User: The target is an initiation-specific alpha-1,6-mannosyltransferase from Hypocreomycetidae.
Its sequence: MLTPRRALGRGGLCSHPYNAAALPVLKADFFRYLILLARGGIYSDIDTYAIRSALDWVPDRIPTTSIGLVIGIEADPDRPDWHDWYSRRIQFCQWTIQAKPGHPVLRDIVARITEETLRRVKAGQLSKVMDDNVVEFTGPAVWTDTVFDYLNDARYFDMAHSKGPIDWRNFTGMEQSKKVGDVVVLPITSFSPGVQQMGAKDDDDPMAFVKHEFEGTWKPEALRHIGENND
The starting 86-residue minibinder: GDAADSFVIFMELIRLFIRAMDESEDDEKNEKLLEQFGKFADRFFENMDSDDFEDVLEDIIEEMKDFLKKNYPDVDVPEFLLELED

Predicted structure:
């Protein structure tokens, strides 16, 4: 029977319990943003596959030089009690993202997760992210908030000629891509085809681009959403 | 030292790289910063599950500090990060 020695060989090397518990979450969720920030390109989770080429994600009429970020909707729960099941009324997909290097949204999400990590370390509370709040720490909630904050940032957008703040109402029920500044938002069919309870169409739809295997516990309850506003 | 402590130092250095990106209007400088940041991120991802991770992370930290000190001397590096060197 082999006694497992840690390959570290450094005698007594053990992580602070709170810091060690959070590292797998950060490895899984945060570092996609680091690579996208530095290298740009397309990030997609290993358990996805392309239905159509990434060249088809954006209509030909939109010059590629005008695009800094391409994202998709992963959740659009059109029900009055959505907040019992979802963190945001619209959630953007984290598991497939296309970006230019250095994009402000990526700088912001990296900064937000970094600052929150450091705050929790100083408070001795880093392990709590493993228990109850990963969605707000590194998950779809913080990603979605970061995107919406960018879309409403006067440094990048002419707010004086806007019809008001951009929020979920601008995207709910959409079936075609929508461009806001340098951001292209794809409908839920694009990265989540077959999720009919959210109003997504099947894999043969022209807007279906990437398919994710729905094996996780993150799947929404079976409700269909098509174009309703839940004000 | 400790991997958890080294990870915190790495996160502090990421914060400084982001600040340097945000404060610079020089596109050529920012392109070089992103390229070097990418090399550090690549090494982190390539090694984060390895038995050598803690040693690799300490090397990355040292190189990140050296890069900022040499190329961004105006970036305010907190004194406690400077004092953590051997």
């Amino acid at each position: 029977m082999l006694t497992p020695r840690r390959a570290l060989g450094r005698g007594g090397l053990c992580s602070h319990p709170y810091n060690a518990a959070a590292l797998p979450v950060l490895k899984a969720d945060f570092f996609r943003y680091l690579i996208l920030l530095a290298r740009g390109g397309i990030y997609s989770d290993i358990d996805t596959y392309a239905i159509r080429s990434a060249l088809d994600w954006v209509p030909d009429r939109i010059p590629t030089t005008s695009i800094g970020l391409v994202i998709g909707i992963e959740a659009d729960p059109d029900r009055p009690d959505w907040h019992d099941w979802y963190s945001r009324r619209i959630q953007f997909c984290q598991w497939t993202i296309q970006a230019k290097p250095g994009h402000p949204v990526l700088r912001d999400i990296v900064a937000r997760i970094t600052e929150e990590t450091l705050r929790r370390v100083k408070a001795g509370q880093l392990s709590k992210v493993m228990d109850d709040n990963v969605v707000e720490f590194t998950g779809p909630a913080v990603w979605t908030d970061t995107v919406f904050d960018y879309l409403n940032d006067a440094r990048y957008f002419d707010m004086a000629h806007s019809k008001g703040p951009i929020d979920w109402r601008n995207f709910t029920g959409m079936e075609q891509s929508k461009k806001v500044g340098d951001v292209v938002v794809l409908p839920i069919t694009s990265f989540s085809p077959g999720v009919q309870q959210m109003g997504a169409k099947d894999d043969d739809d022209p807007m279906a681009f990437v398919k994710h295997e729905f094996e996780g516990t993150w799947k929404p309850e079976a409700l269909r959403h098509i174009g309703e506003n839940n004000d | 030292g400790d991997a958890a402590d080294s990870f915190v130092i790495f996160m502090e250095l990421i914060r400084l790289f982001i600040r340097a990106m945000d404060e610079s209007e020089d596109d050529e400088k920012n392109e070089k910063l992103l390229e070097q940041f990418g090399k550090f991120a690549d090494r982190f991802f390539e090694n984060m599950d390895s038995d050598d991770f803690e040693d690799v992370l300490e090397d990355i930290i040292e190189e990140m500090k050296d890069f900022l000190k040499k190329n961004y001397p105006d970036v305010d590096v907190p004194e406690f990060l400077l004092e953590l060197e051997d």
What is the site like?

Expert: It is mostly helical, with hydrophobic target residues such as F30, F31, L34, I35 and L37 alongside charged K27, R39, R107 and E115. All structures and binding outcomes here are computed, with no measurements behind them.

User: Does V8A/D49R compromise recognition of the target?

Expert: Yes, predicted recognition is severely compromised. Binder A8 still meets target V121, but R49 loses aspartate's salt bridge to target K27. Charge reversal may be responsible, though neither swap is tested alone.

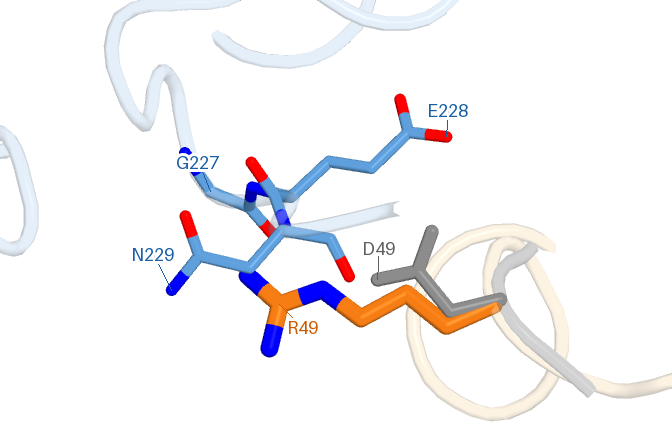
D49R near target G227, E228 and N229, with the old side chain gray, the new orange and target residues blue. These views use one predicted model apiece and draw its polar contacts as dashes; the text follows the consensus of the predictions, so the two can differ.

User: Is the starting binder improved by A3G/F37R?

Expert: It appears not; predicted binding worsens greatly. Binder position 3 only grazes the target, whereas F37 rests against target L34, L37 and A38. Arginine keeps only L37, and its charge probably suits this hydrophobic patch poorly.

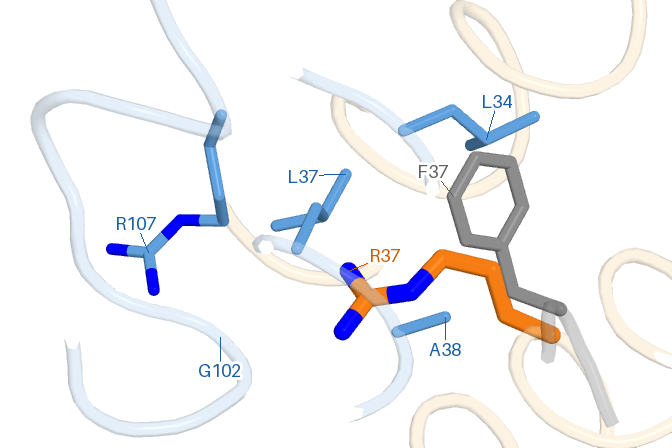
F37R beside target L34, L37 and A38.

User: With D2I/F7L/R15A, does the binder hold on any differently?

Expert: Not really; the predicted hold is similar. Binder I2 makes no lasting contact, L7 only brushes phenylalanine's target partners L23, L26 and F31, and A15 gives up a salt bridge to target E115, which seems dispensable.

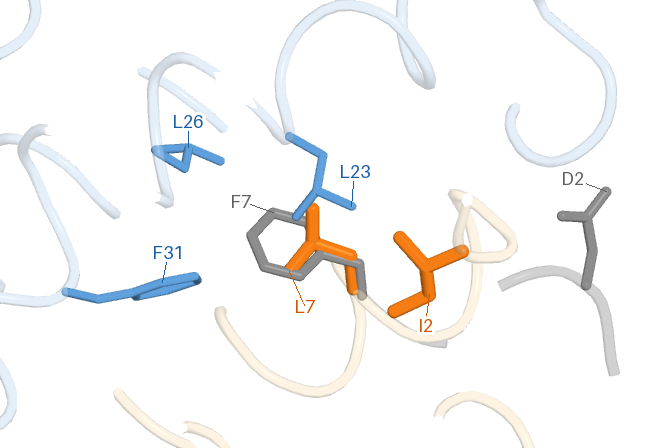
F7L and D2I, with target L23, L26 and F31.

User: Does K39D/M48Q/L84Y strengthen the binder's hold?

Expert: Yes, it strengthens predicted binding, and this candidate becomes the incumbent. Binder D39 forms a salt bridge with target R39, where lysine offered a like charge. Q48 hydrogen-bonds to target K27 but drops methionine's contact with F31, while binder position 84 stays off the interface. The charge pairing is a plausible cause, but is not isolated.

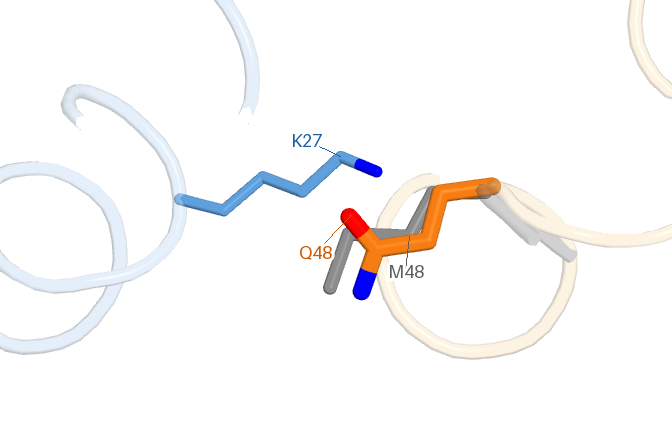
M48Q beside target K27.

User: Could A4I/V8F/L34W cost this new incumbent some grip?

Expert: Yes, the modelled grip loosens. Binder position 4 leaves target Y18, although F8 reaches more residues than valine does. W34 keeps target L37 but trades P101 and G102 for R107, perhaps fitting poorly beside that loop.

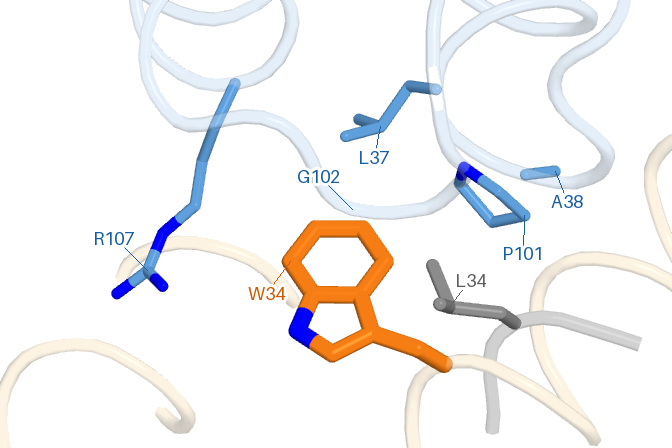
L34W among target L37, P101, G102 and R107.

User: Does E12A/F44L/Q48N reduce binding?

Expert: No, predicted binding holds. Each smaller residue keeps a target partner: A12 touches L118, L44 touches F31, and N48 has a backbone hydrogen bond with K27.

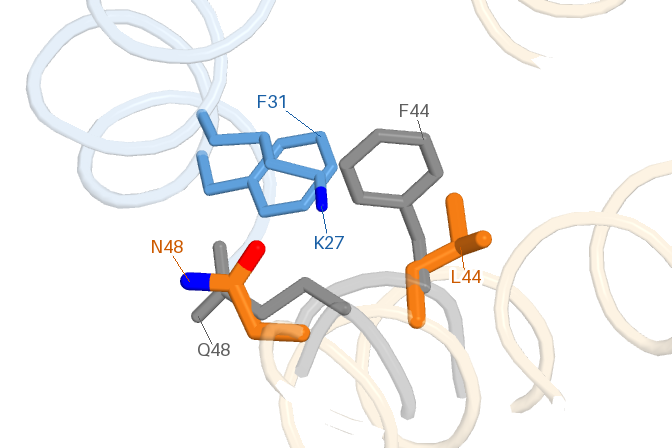
Q48N and F44L beside target K27 and F31.

User: Does E12K/L34A compromise recognition?

Expert: Yes, predicted recognition suffers. Binder K12 still lies against target L118, but A34 exchanges target L37, P101 and G102 for A38 alone. Alanine may be too small to fill leucine's space.

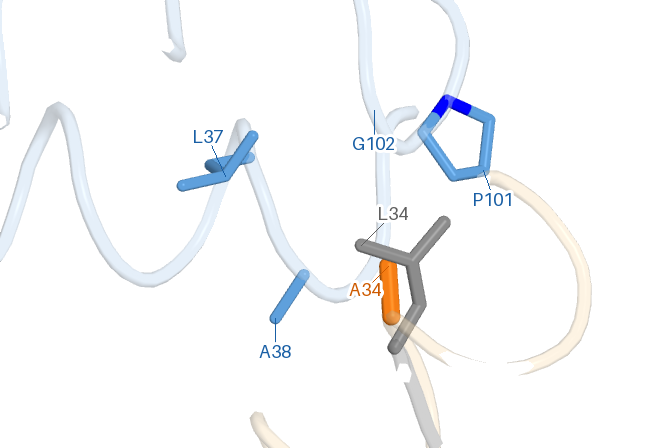
L34A with target L37, A38, P101 and G102.

User: Is the binder improved by A4I/D5E/M21L?

Expert: It appears not; predicted binding hardly changes. Binder position 4 moves from target Y18 to L23 and L126, and E5 stays unengaged. L21 keeps target R107 but loses L37, so gains and losses may cancel.

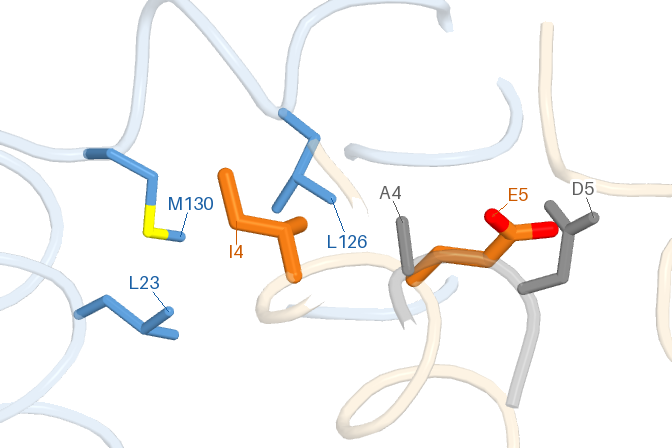
A4I and D5E, with target L23, L126 and M130.

User: If we swap in I14M/P78E, does the binder hold on differently?

Expert: Yes, its predicted hold weakens. Binder position 14 shifts from target F30 to L34, while position 78 has no stable contact either way. Flexible methionine may fit less snugly than branched isoleucine.

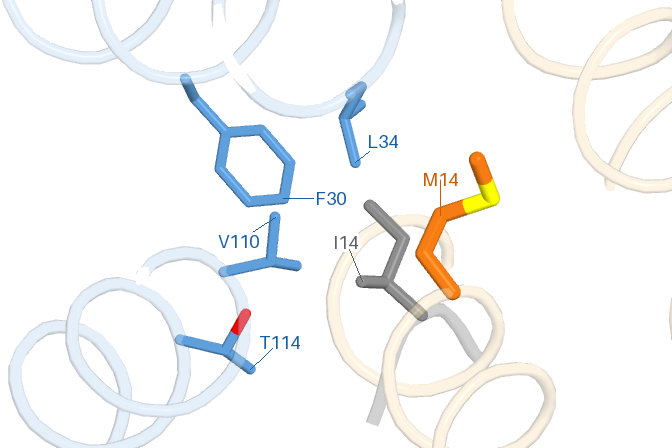
I14M among target F30, L34, V110 and T114.

User: Does R15N/F44V/F53Y strengthen the hold?

Expert: No, computed binding stays roughly where it is. Binder N15 trades the salt bridge with target E115 for contact with T114. V44 retains target F31, and Y53 just skims target K27. Again, that bridge looks optional.

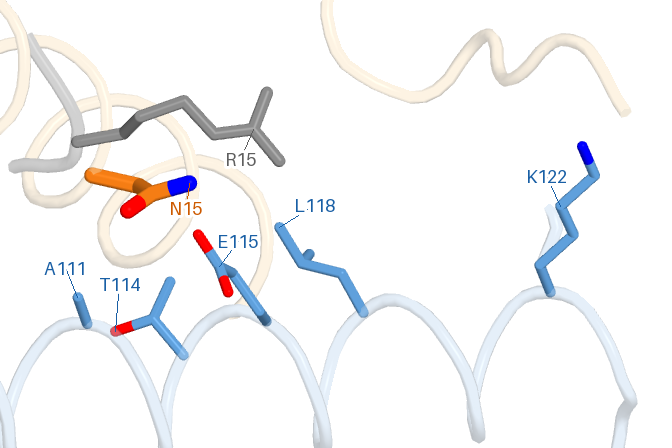
R15N near target T114, E115 and K122.

User: Could A3K/A4T/I14R cost the binder some grip?

Expert: Yes, the predicted grip loosens drastically. The candidate cannot be placed reliably, so its contacts are unknown. In the incumbent, A3 is free, A4 meets target Y18 and I14 meets target F30; forcing a charge against that phenylalanine is a likely problem.

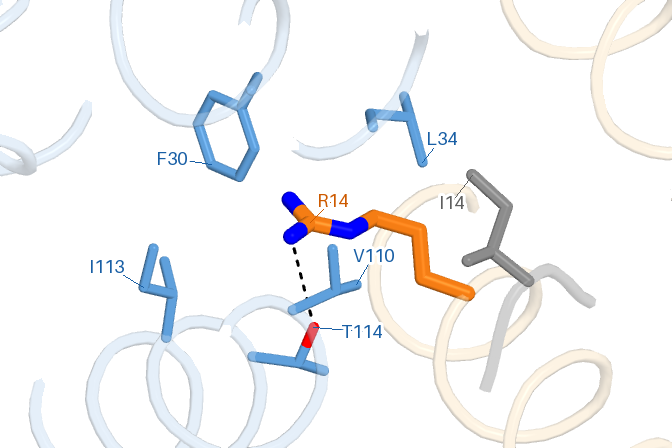
I14R with target F30, L34 and V110.

User: Does A3N/L34K reduce binding?

Expert: Yes, it reduces predicted binding. Binder N3 only grazes target L23, and K34 loses leucine's contacts with target L37, P101 and G102. A charged side chain seems ill suited to that nonpolar surface.

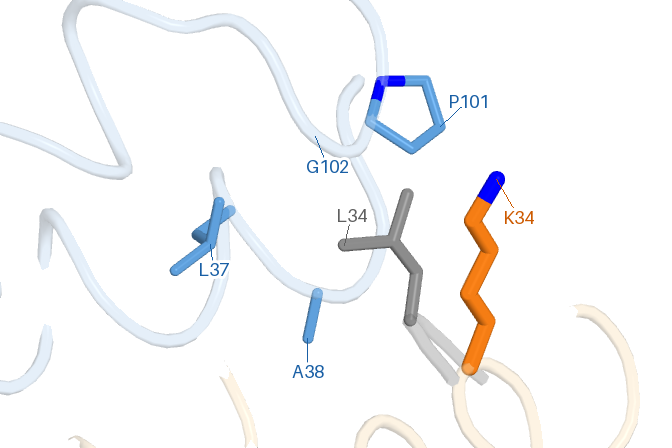
L34K near target L37, P101 and G102.

User: Does D42Q/F44G/D49W compromise recognition?

Expert: No, predicted recognition is essentially unaffected. Binder positions 42 and 49 lose their salt bridges to target R39 and K27, and G44 scarcely reaches target F31. W49 lies against target P24, K27 and A28, which may compensate.

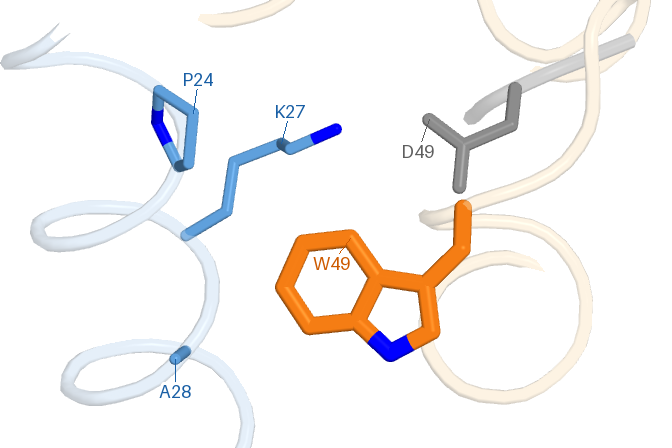
D49W beside target P24, K27 and A28.

User: Is the binder improved by A4I/A41F/F44Y?

Expert: It appears not; expected binding is similar. Binder I4 loses target Y18, F41 adds target A38, and Y44 hydrogen-bonds to target K27. The contacts do not explain why these additions bring no net gain.

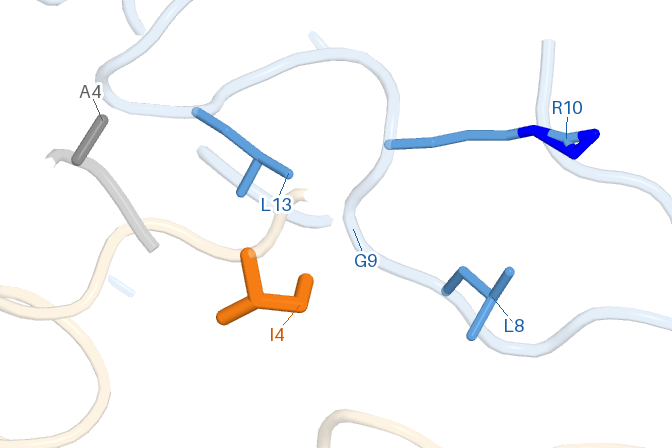
A4I with target L8, G9, R10 and L13.

User: With A3L/L34I/Q48W, does the binder hold on any differently?

Expert: Not really; the modelled hold is much as before. Binder L3 brushes target H16, and I34 exchanges leucine's partners for target A38. W48 spreads across target L23, K27 and F31, possibly offsetting that change.

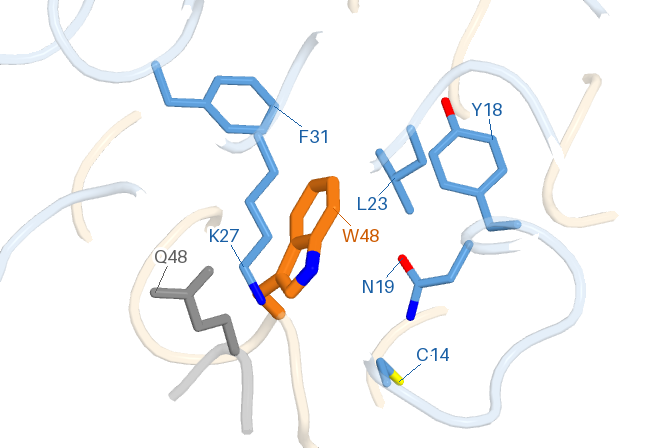
Q48W among target L23, K27 and F31.

User: Does D42E/F45I strengthen the hold?

Expert: Yes, it strengthens predicted binding, making this candidate the incumbent. The longer binder E42 keeps the salt bridge to target R39 and also reaches I35. Binder I45 settles against target F31 and I35, where phenylalanine has no lasting contact in the previous incumbent. Better coverage of this hydrophobic patch probably helps, through either swap or both.

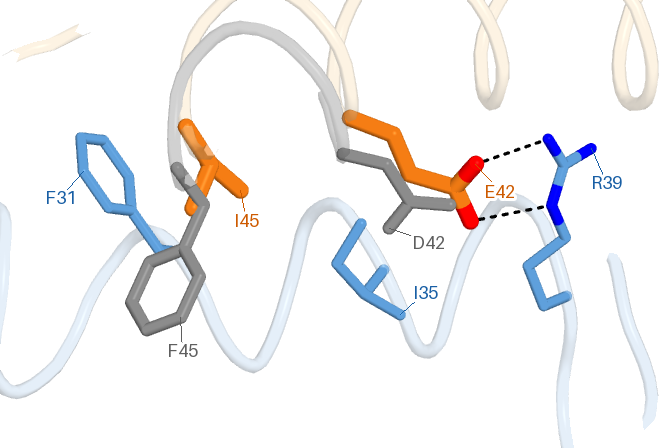
D42E and F45I beside target F31, I35 and R39.

User: Which design is best overall?

Expert: The predictions favor the one carrying K39D/D42E/F45I/M48Q/L84Y, which surpasses the start and has a confidently modelled interface.
Its sequence: GDAADSFVIFMELIRLFIRAMDESEDDEKNEKLLEQFGDFAERFIENQDSDDFEDVLEDIIEEMKDFLKKNYPDVDVPEFLLEYED

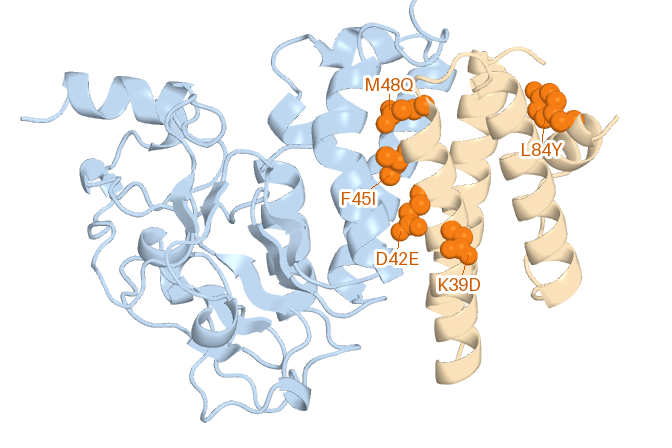
The final complex, with the target pale blue, the binder pale orange and side chains differing from the start as orange spheres.

User: What does this target want from a binder?

Expert: The predictions favor two helices presenting a hydrophobic face edged with acidic residues, though grouped swaps leave individual roles inferred. Binder M11 and I14 cover target F30, binder L34 and aromatic F37 cover target L37, and binder I45 covers target F31 and I35. Medium-sized, branched aliphatic side chains appear to suit positions 14, 34 and 45. Acids at binder 39 and 42 pair with target R39, while D22 pairs with target R107.

Binder positions 15 and 44 look tolerant, and 49 accepts aspartate or tryptophan beside target K27. The predictions argue against positive charge at binder 14, 34, 37 or 49, methionine at 14, and either a tiny or a very bulky side chain at 34.